The target is the disintegrin domain of GON-1, an ADAMTS metalloproteinase from Caenorhabditis elegans: FVRDEPGKKYDAHQQCKFVFGPASELCPYMPTCRRLWCATFYGSQMGCRTQHMPWADGTPCDESRSMFCHHGACVRLAPESLTKI

The starting binder is an antibody Fv: VH: QVQLVESGGGVVRPGRSLRLSCAASGFTISSNNMNWVRQAPGKGLEWVAYIRYDGGDKYYRDSVKGRFTISRDDSKNTLYLQMNSLRTEDTAVYYCARADELEDSYDDSFMVMDVWGLGTTVTVSS VL: DIVMTQSPLSLSVTPGEPASISCRSSQSIKESGFGALLDWYLQKPGHSPQLLIYLVSNRLSGVPDRFSGSGSGTEYTLKISRVEAEDVGVYYCMQSFFLPVTFGQGTKLEIK

Predicted complex (target, then binder):
């Protein structure tokens, strides 16, 4: 089901650091999975930016880690998909 | 129906601690970013703290940083605010609020504080 | 911190007449190509805040169509086309694009 699972290794916060540098953090008032919104500092202000890409496939999108991003949607994966981590 | 109910407020002396709870019903908080917002008597609204849906990121207003801790227990469907070293300026009604995904008119969506609790009163006085 | 400045801070309106509340942000609260993260809340006397308008101009389900929001850049407006008695309370604008989240000072609406 999920063949390339970079989101299992790098959560959305880490994906922001990967894209915008180590000071970047996930923006708090943005939905999961659809677009990766990342905070960067311009002086004392933190502004949100995106490169218009979804969160990486396999990224957890709920507290219980029973739902994961797949092509920009937060979906429940089959148990066999979860064993591939 | 969707509802948030805060509890744990009270009257305490400066330097003491309180723990606020926010119980959610009619929805589960497991996919929601959650917030605490307060309102001092006769004053406006002031954001206090935020916690991400997975508990990974927590943010605080500067005046409470180091003294307050936001936490969540999704199995109990409950948000918490542990308030230590309370000061008189912390006197307020405290509201919890969920941030939920709402779509704008251009098919983009963002997280908006759409459901607020009833509030619980914290009074810190000598 | 992003300062949200509301005006007026208080207004008294004859029932059936229009009202207009402005909100100015100290800088842009949007990313280019997207809408602004600007919401409007009403706090009725003795109640918690309730969402009215989200993302500048979108009415929450159940909010009467006499309420409308508009704006761009750093200037935003909430309009009530015909004020009714149930509209009394304090109106707040709020931005969530920057941390910390900040509210305007509030605008108290009263019936004349």
């Amino acid at each position: 089901f999920v063949r390339d699972e970079p989101g299992k290794k790098y959560d959305a916060h880490q994906q922001c650091k990967f894209v915008f540098g180590p000071a970047s953090e996930l923006c708090p008032y943005m939905p999961t999975c659809r677009r990766l919104w990342c905070a960067t500092f311009y002086g004392s202000q933190m502004g949100c930016r995106t490169q218009h890409m979804p969160w990486a496939d396999g990224t957890p999108c709920d507290e219980s880690r029973s739902m994961f991003c797949h092509h920009g949607a937060c979906v429940r994966l089959a148990p066999e998909s979860l064993t591939k981590i | 129906q969707v509802q948030l109910v805060e509890s744990g407020g009270g009257v305490v002396r400066p330097g003491r601690s309180l723990r606020l709870s926010c119980a959610a019903s009619g929805f589960t908080i497991s996919s929601n970013n959650m917030n605490w917002v307060r309102q001092a008597p006769g004053k406006g609204l002031e954001w206090v703290a935020y916690i991400r849906y997975d508990g990974g990121d927590k943010y605080y207003r500067d005046s409470v940083k180091g003294r307050f801790t936001i936490s969540r227990d999704d199995s109990k469907n409950t948000l918490y605010l542990q308030m230590n070293s309370l000061r008189t300026e912390d006197t307020a009604v405290y509201y919890c609020a969920r941030a939920d995904e709402l779509e704008d008119s251009y098919d983009d969506s963002f997280m908006v504080m759409d459901v607020w609790g009833l509030g619980t009163t914290v009074t810190v006085s000598s | 911190d992003i300062v949200m400045t509301q005006s007026p801070l208080s207004l008294s309106v004859t029932p059936g007449e229009p009202a207009s509340i402005s909100c100015r942000s100290s800088q842009s609260i949007k990313e280019s190509g997207f809408g602004a993260l600007l919401d409007w809340y009403l706090q009725k006397p003795g109640h918690s805040p309730q969402l009215l308008i989200y993302l500048v101009s979108n009415r929450l389900s159940g909010v009467p169509d006499r309420f409308s929001g508009s704006g761009s850049g750093t200037e935003y407006t909430l309009k009530i086309s015909r004020v009714e008695a149930e509209d009394v309370g304090v109106y707040y604008c709020m931005q969530s694009f920057f941390l910390p989240v900040t509210f305007g000072q509030g605008t108290k609406l009263e019936i004349k």

The site centers on a target loop containing Pro28, Tyr29, Met30 and Pro31. Around it lie the positively charged Arg34 and Arg35, a patch formed by Trp37, Thr50 and His52, and a strand running through Met46 and Cys48.

Binder residues are marked HC (heavy chain) or LC (light chain), and unmarked residues belong to the target. Numbering is sequential along each chain. Every structure and every effect on binding described here is computed, not measured.

Trial 1. With the starting design as the parent sequence, what does HC Asp57Lys + HC Asp108Glu + LC Phe98Tyr do?

Result: The variant is less likely to bind, by the model. In the parent sequence, HC Asp108 forms a salt bridge with Arg35, LC Phe98 rests against Met46 and Gly47, and HC Asp57 grazes His13 and Leu26. The variant cannot be placed reliably, so the cause is unclear.

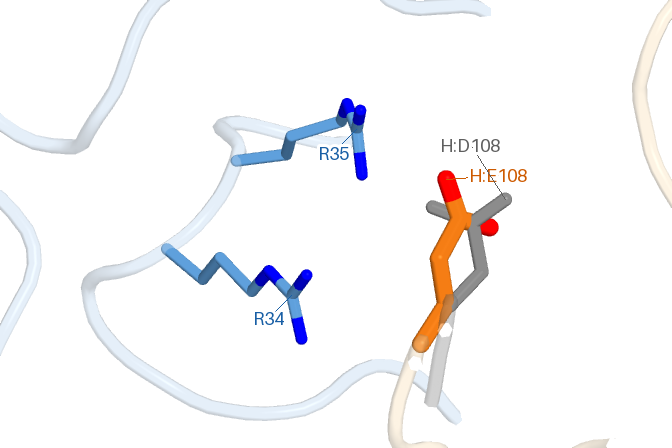
HC Asp108Glu is overlaid on the parent pose near Arg34 and Arg35, with the old side chain gray, the new one orange and target residues blue. Each close-up shows one of several predicted models, with close polar atoms joined by dashes; the text follows the consensus of the predictions, so the two can differ.

Trial 2. What about HC Asp107Leu, in CDR-H3?

Result: The model rates binding far less likely. HC Asp107 makes a backbone hydrogen bond to Arg34, and the variant has no dependable pose. Leucine keeps the backbone atoms, so the cost may come from removing a negative charge beside arginine or reshaping the loop.

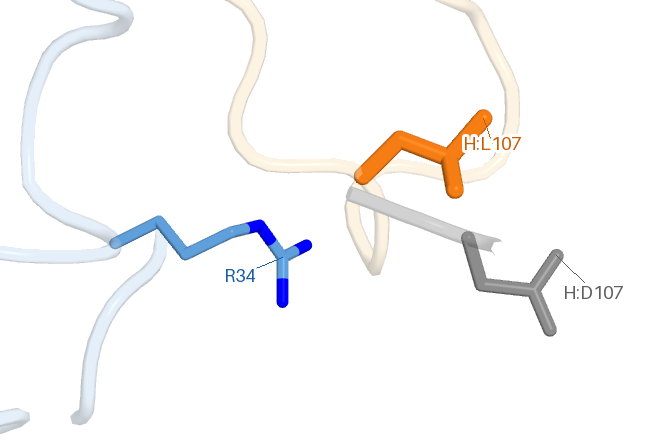
HC Asp107Leu is shown beside Arg34.

Trial 3. How does LC Phe34Tyr, in CDR-L1, fare?

Result: This design is more likely to bind, by the model, and becomes the parent sequence. The ring still lies against Arg35, Trp37, Thr50 and His52, and the residue now also hydrogen-bonds to Arg35 and His52. Tyrosine's hydroxyl appears to suit the polar rim of this aromatic patch.

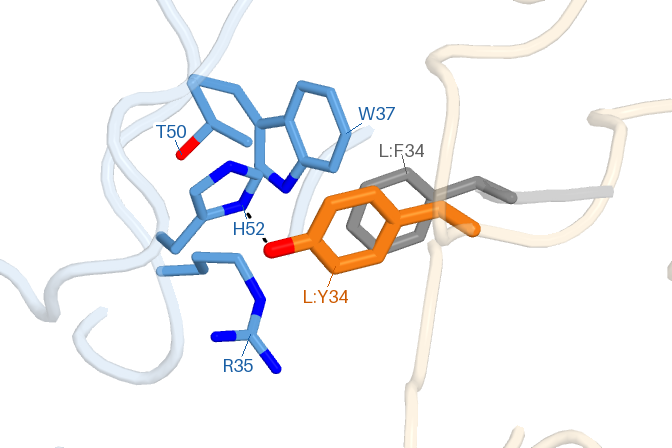
LC Phe34Tyr is shown with Arg35, Trp37, Thr50 and His52.

Trial 4. What happens with HC Glu101Ile + HC Met111Phe, both in CDR-H3?

Result: Binding is predicted to be far less likely. HC Glu101 touches Pro31 and pairs with Arg34, while HC Met111 lies along Tyr29, Met30 and Pro31, bonding backbone to backbone with Tyr29. Lost charge or a bulky, rigid ring could be responsible, but no trustworthy pose emerges to tell.

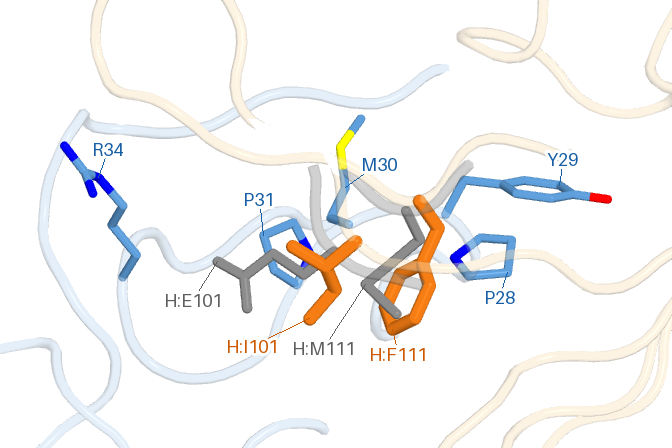
HC Glu101Ile + HC Met111Phe are shown with Pro28 through Pro31 and Arg34.

Trial 5. Where does HC Tyr53Phe + LC Gly35Ser + LC Phe97Leu lead?

Result: By the model, this combination is more likely to bind, and all three substitutions enter the parent sequence. In CDR-L3, LC Leu97 gives up a contact with Met30 but gains a main-chain hydrogen bond with Cys48, perhaps because a smaller side chain lets the loop approach the strand. HC Phe53 keeps the contacts with Thr32 and Cys61 through Glu63, and LC Ser35 makes no lasting contact. The credit cannot be assigned to any one substitution.

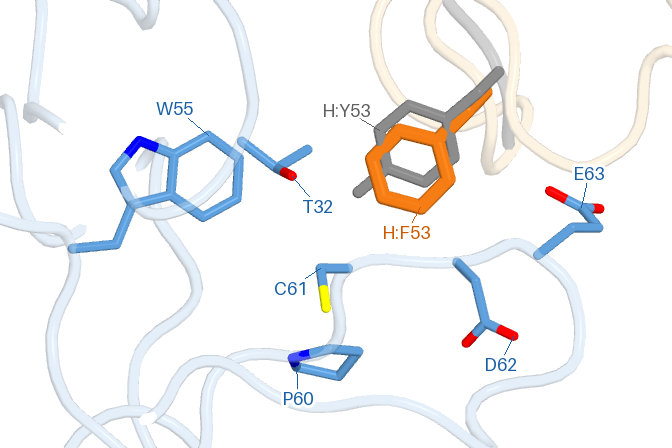
HC Tyr53Phe is shown with Thr32, Trp55 and Pro60 through Glu63.

Trial 6. What is the effect of LC Tyr34Lys?

Result: The model finds the variant less likely to bind. Lysine still reaches Trp37 and His52 but loses tyrosine's Thr50 contact and hydrogen bond to His52. It also puts a positive charge near Arg35, which probably repels it.

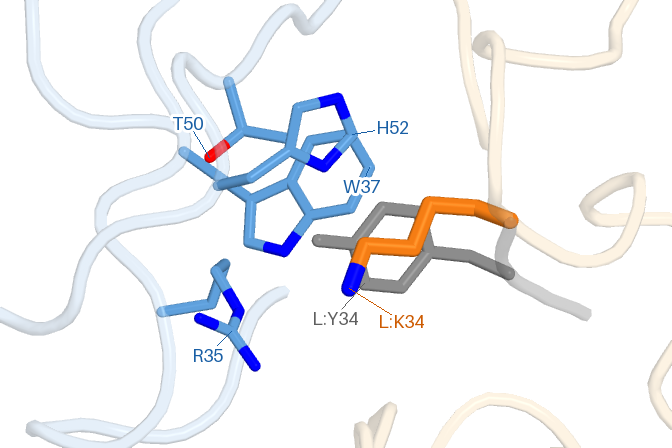
LC Tyr34Lys is shown among Arg35, Trp37, Thr50 and His52.

Trial 7. How does HC Tyr59Leu + LC Ser96Leu compare?

Result: Binding becomes more likely, by the model, and both leucines join the parent sequence. In CDR-H2, HC Leu59 trades a hydrogen bond to the Leu26 backbone for contact with Pro28, whose nonpolar ring plausibly suits leucine. LC Leu96 touches Tyr29, as serine does. Elsewhere, HC Trp47 gains a hydrogen bond to Tyr29 and HC Asp107 a salt bridge with Arg34, while HC Met111 loses contact with Met30 and Pro31.

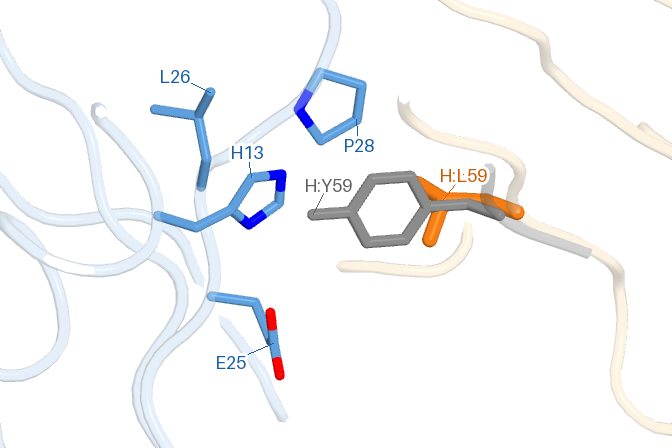
HC Tyr59Leu is shown with His13, Glu25, Leu26 and Pro28.

Trial 8. What comes of HC Tyr50Phe + HC Phe53Tyr, both in CDR-H2?

Result: The design is predicted to be less likely to bind. Both rings keep their neighbors, and HC Tyr53 adds a hydrogen bond to the Cys61 backbone. However, HC Asn35 and HC Trp47 lose their hydrogen bonds to Tyr29, which may outweigh that gain.

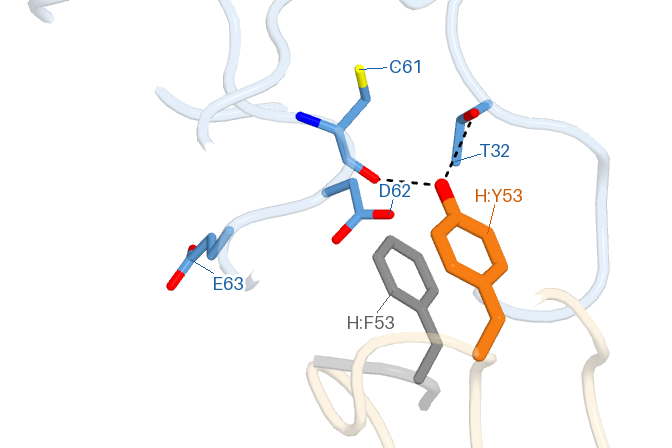
HC Phe53Tyr is shown with Thr32, Cys61, Asp62 and Glu63.

Trial 9. What does HC Leu59Tyr + HC Phe110Pro + LC Leu96Ser do?

Result: It makes binding far less likely, by the model. Both substitutions from trial 7 are reversed, and CDR-H3 loses a ring that spans Met30, Pro31 and Trp37. Proline touches Tyr29, Met30 and Pro31 but misses Trp37, and Tyr29 again loses its bonds to HC Asn35 and HC Trp47. This trial alone cannot separate the causes.

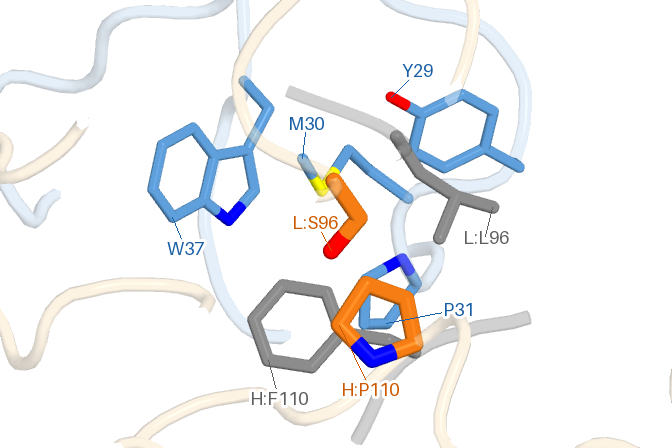
HC Phe110Pro + LC Leu96Ser are shown with Tyr29, Met30, Pro31 and Trp37.

Trial 10. How about LC Gly33Asp + LC Tyr34Phe?

Result: In the model, this pair is less likely to bind. LC Phe34 still covers the Trp37 patch but lacks the hydrogen bonds to Arg35 and His52, mirroring trial 3. LC Asp33 makes no consistent target contact, although replacing glycine could affect the loop.

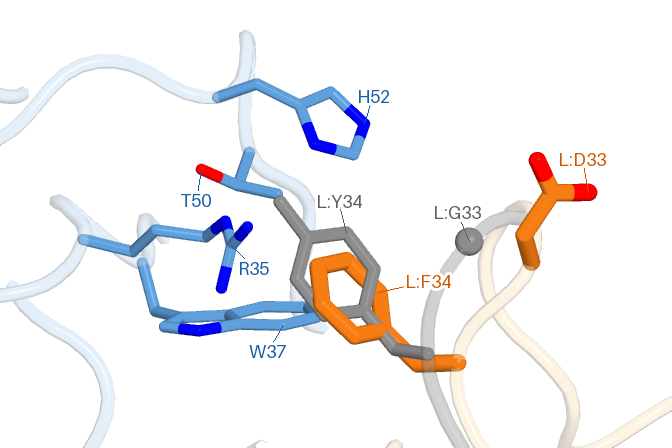
LC Gly33Asp + LC Tyr34Phe are shown with Arg35, Trp37, Thr50 and His52.

Trial 11. What happens with HC Phe110Pro + LC Leu96Ser when HC Leu59 stays?

Result: The variant is far less likely to bind than the parent sequence, by the model. As in trial 9, proline misses Trp37, and HC Asn35 and HC Trp47 no longer bond to Tyr29. A backbone hydrogen bond from LC Ser96 to Tyr29 apparently does not compensate.

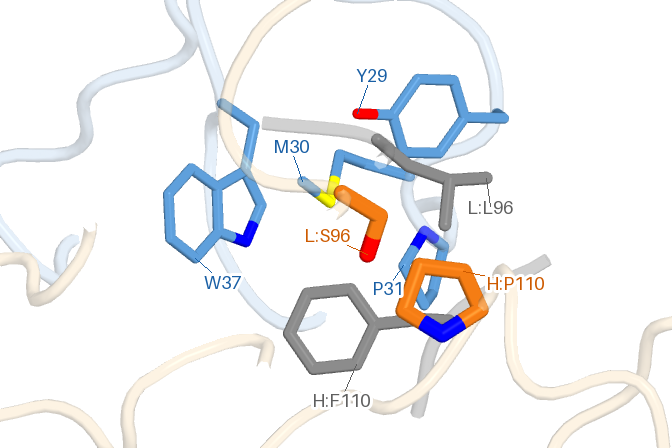
HC Phe110Pro + LC Leu96Ser appear beside Tyr29, Met30, Pro31 and Trp37.

Trial 12. And LC Leu96Ser alone?

Result: The model rates binding about equally likely, and the parent sequence keeps leucine. Either side chain contacts Tyr29. This points to HC Phe110Pro as the main cost in trials 9 and 11, and suggests that HC Tyr59Leu supplies most of the gain in trial 7.

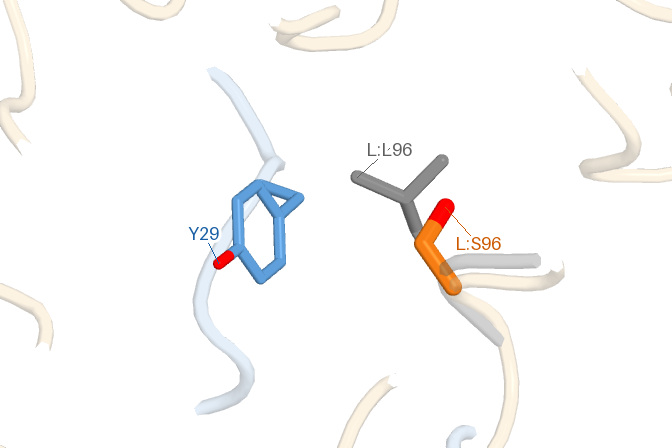
LC Leu96Ser is shown beside Tyr29.

Trial 13. How does HC Phe110Val + LC Tyr34Phe fare?

Result: Binding is far less likely, by the model. HC Val110 only brushes Pro31, apparently too short to reach Met30 or Trp37. LC Phe34 touches Arg35 and Trp37 but loses both hydrogen bonds and the contacts with Thr50 and His52. Both substitutions probably contribute.

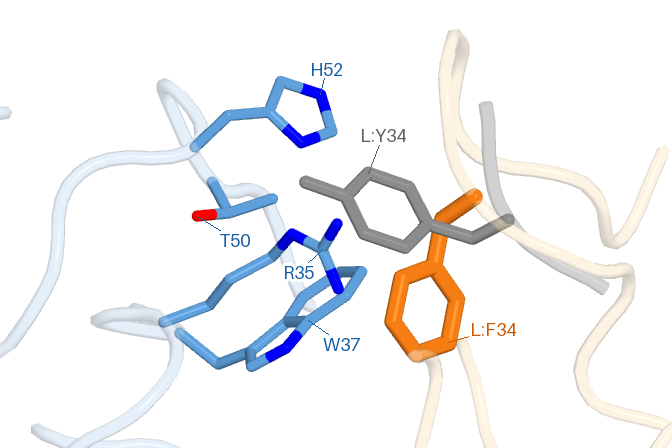
LC Tyr34Phe is shown with Arg35, Trp37, Thr50 and His52.

Trial 14. What follows from HC Ser109Arg + HC Phe110Leu?

Result: The model judges this design far less likely to bind. HC Leu110 holds on to Met30 but not Pro31 or Trp37, suggesting that being hydrophobic is not enough without a broad ring. HC Arg109, like serine, only skims Pro31, though its charge may be unwelcome near the target's arginines.

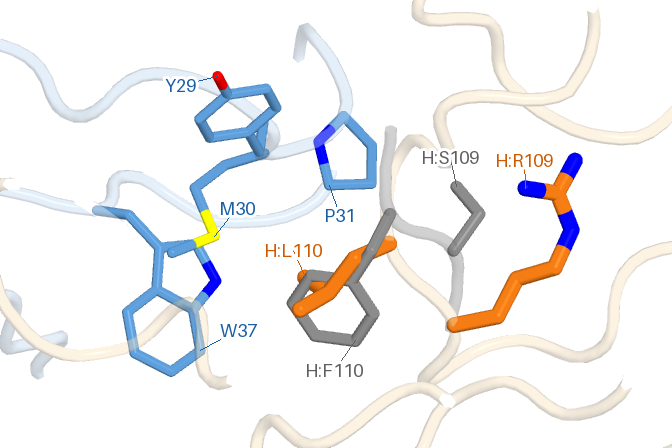
HC Ser109Arg + HC Phe110Leu are shown with Tyr29, Met30, Pro31 and Trp37.

Trial 15. What about HC Tyr50Glu + LC Leu97Asn + LC Phe98His?

Result: The variant is predicted to be far less likely to bind. In the parent sequence, HC Tyr50 covers Pro28 and Tyr29, LC Leu97 meets Cys48, and LC Phe98 lies against Gln45 and Gly47. Making all three more polar may undo that packing, but there is no reliable pose to confirm it.

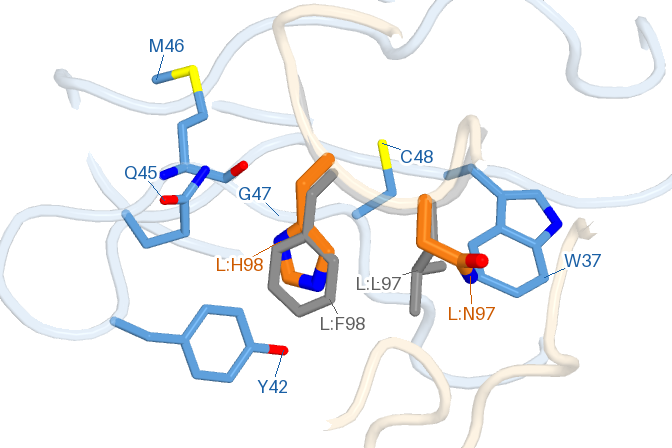
LC Leu97Asn + LC Phe98His are overlaid on the parent pose with Trp37, Tyr42 and Gln45 through Cys48.

Trial 16. How does HC Asp108Glu + HC Ser109Leu + LC Leu99Met compare?

Result: By the model, it is less likely to bind. HC Asp108 pairs with both Arg34 and Arg35, whereas the longer glutamate pairs only with Arg35, and HC Asp107 also loses its salt bridge. LC Met99 keeps Pro28 and Met46 but drops a backbone hydrogen bond to Gln45. New contacts from HC Leu109 to Pro31 and Arg34 seem not to repay these losses.

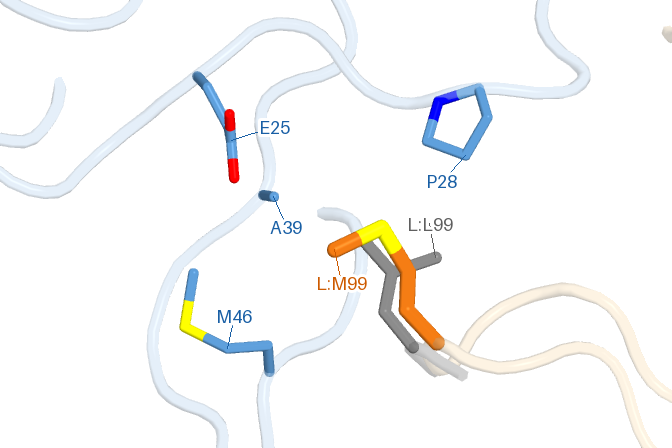
LC Leu99Met is shown with Glu25, Pro28, Ala39 and Met46.

The best design of the series comes from trial 7 and carries HC Tyr53Phe + HC Tyr59Leu + LC Phe34Tyr + LC Gly35Ser + LC Ser96Leu + LC Phe97Leu. By the model, it is far more likely to bind than the start, with moderate confidence in the predicted interface.

Its sequence is: VH: QVQLVESGGGVVRPGRSLRLSCAASGFTISSNNMNWVRQAPGKGLEWVAYIRFDGGDKLYRDSVKGRFTISRDDSKNTLYLQMNSLRTEDTAVYYCARADELEDSYDDSFMVMDVWGLGTTVTVSS VL: DIVMTQSPLSLSVTPGEPASISCRSSQSIKESGYSALLDWYLQKPGHSPQLLIYLVSNRLSGVPDRFSGSGSGTEYTLKISRVEAEDVGVYYCMQLLFLPVTFGQGTKLEIK

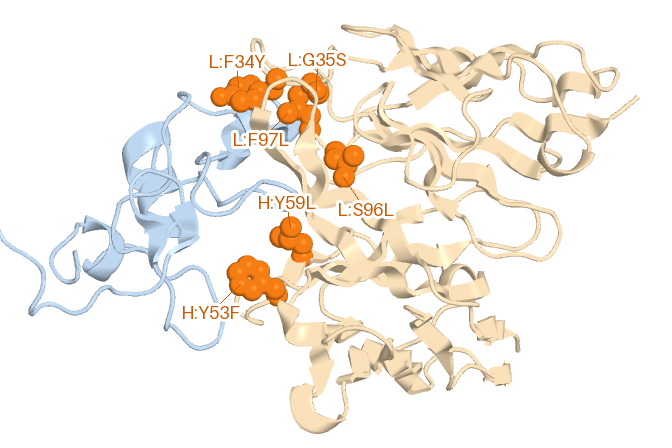
The whole complex is shown with the target pale blue, the binder pale orange and side chains that differ from the start as orange spheres.

The predictions favor a binder that surrounds the target's Pro28 and Tyr29, with packing from HC Tyr50 and HC Leu59 and hydrogen bonds from HC Asn35, HC Trp47 and the HC Met111 backbone. They favor two aromatic rings at Trp37: HC Phe110, which also covers Met30 and Pro31, and LC Tyr34, which bonds to Arg35 and His52. The short acidic side chains of HC Asp107 and HC Asp108 suit the arginine pair, while LC Leu97 and LC Leu99 hold the target strand through packing and backbone hydrogen bonds. LC position 96 accepts serine or leucine. The predictions argue against shrinking HC Phe110, replacing HC Asp107 with a hydrophobic residue, removing the LC Tyr34 hydroxyl, or placing a positive charge beside Arg35.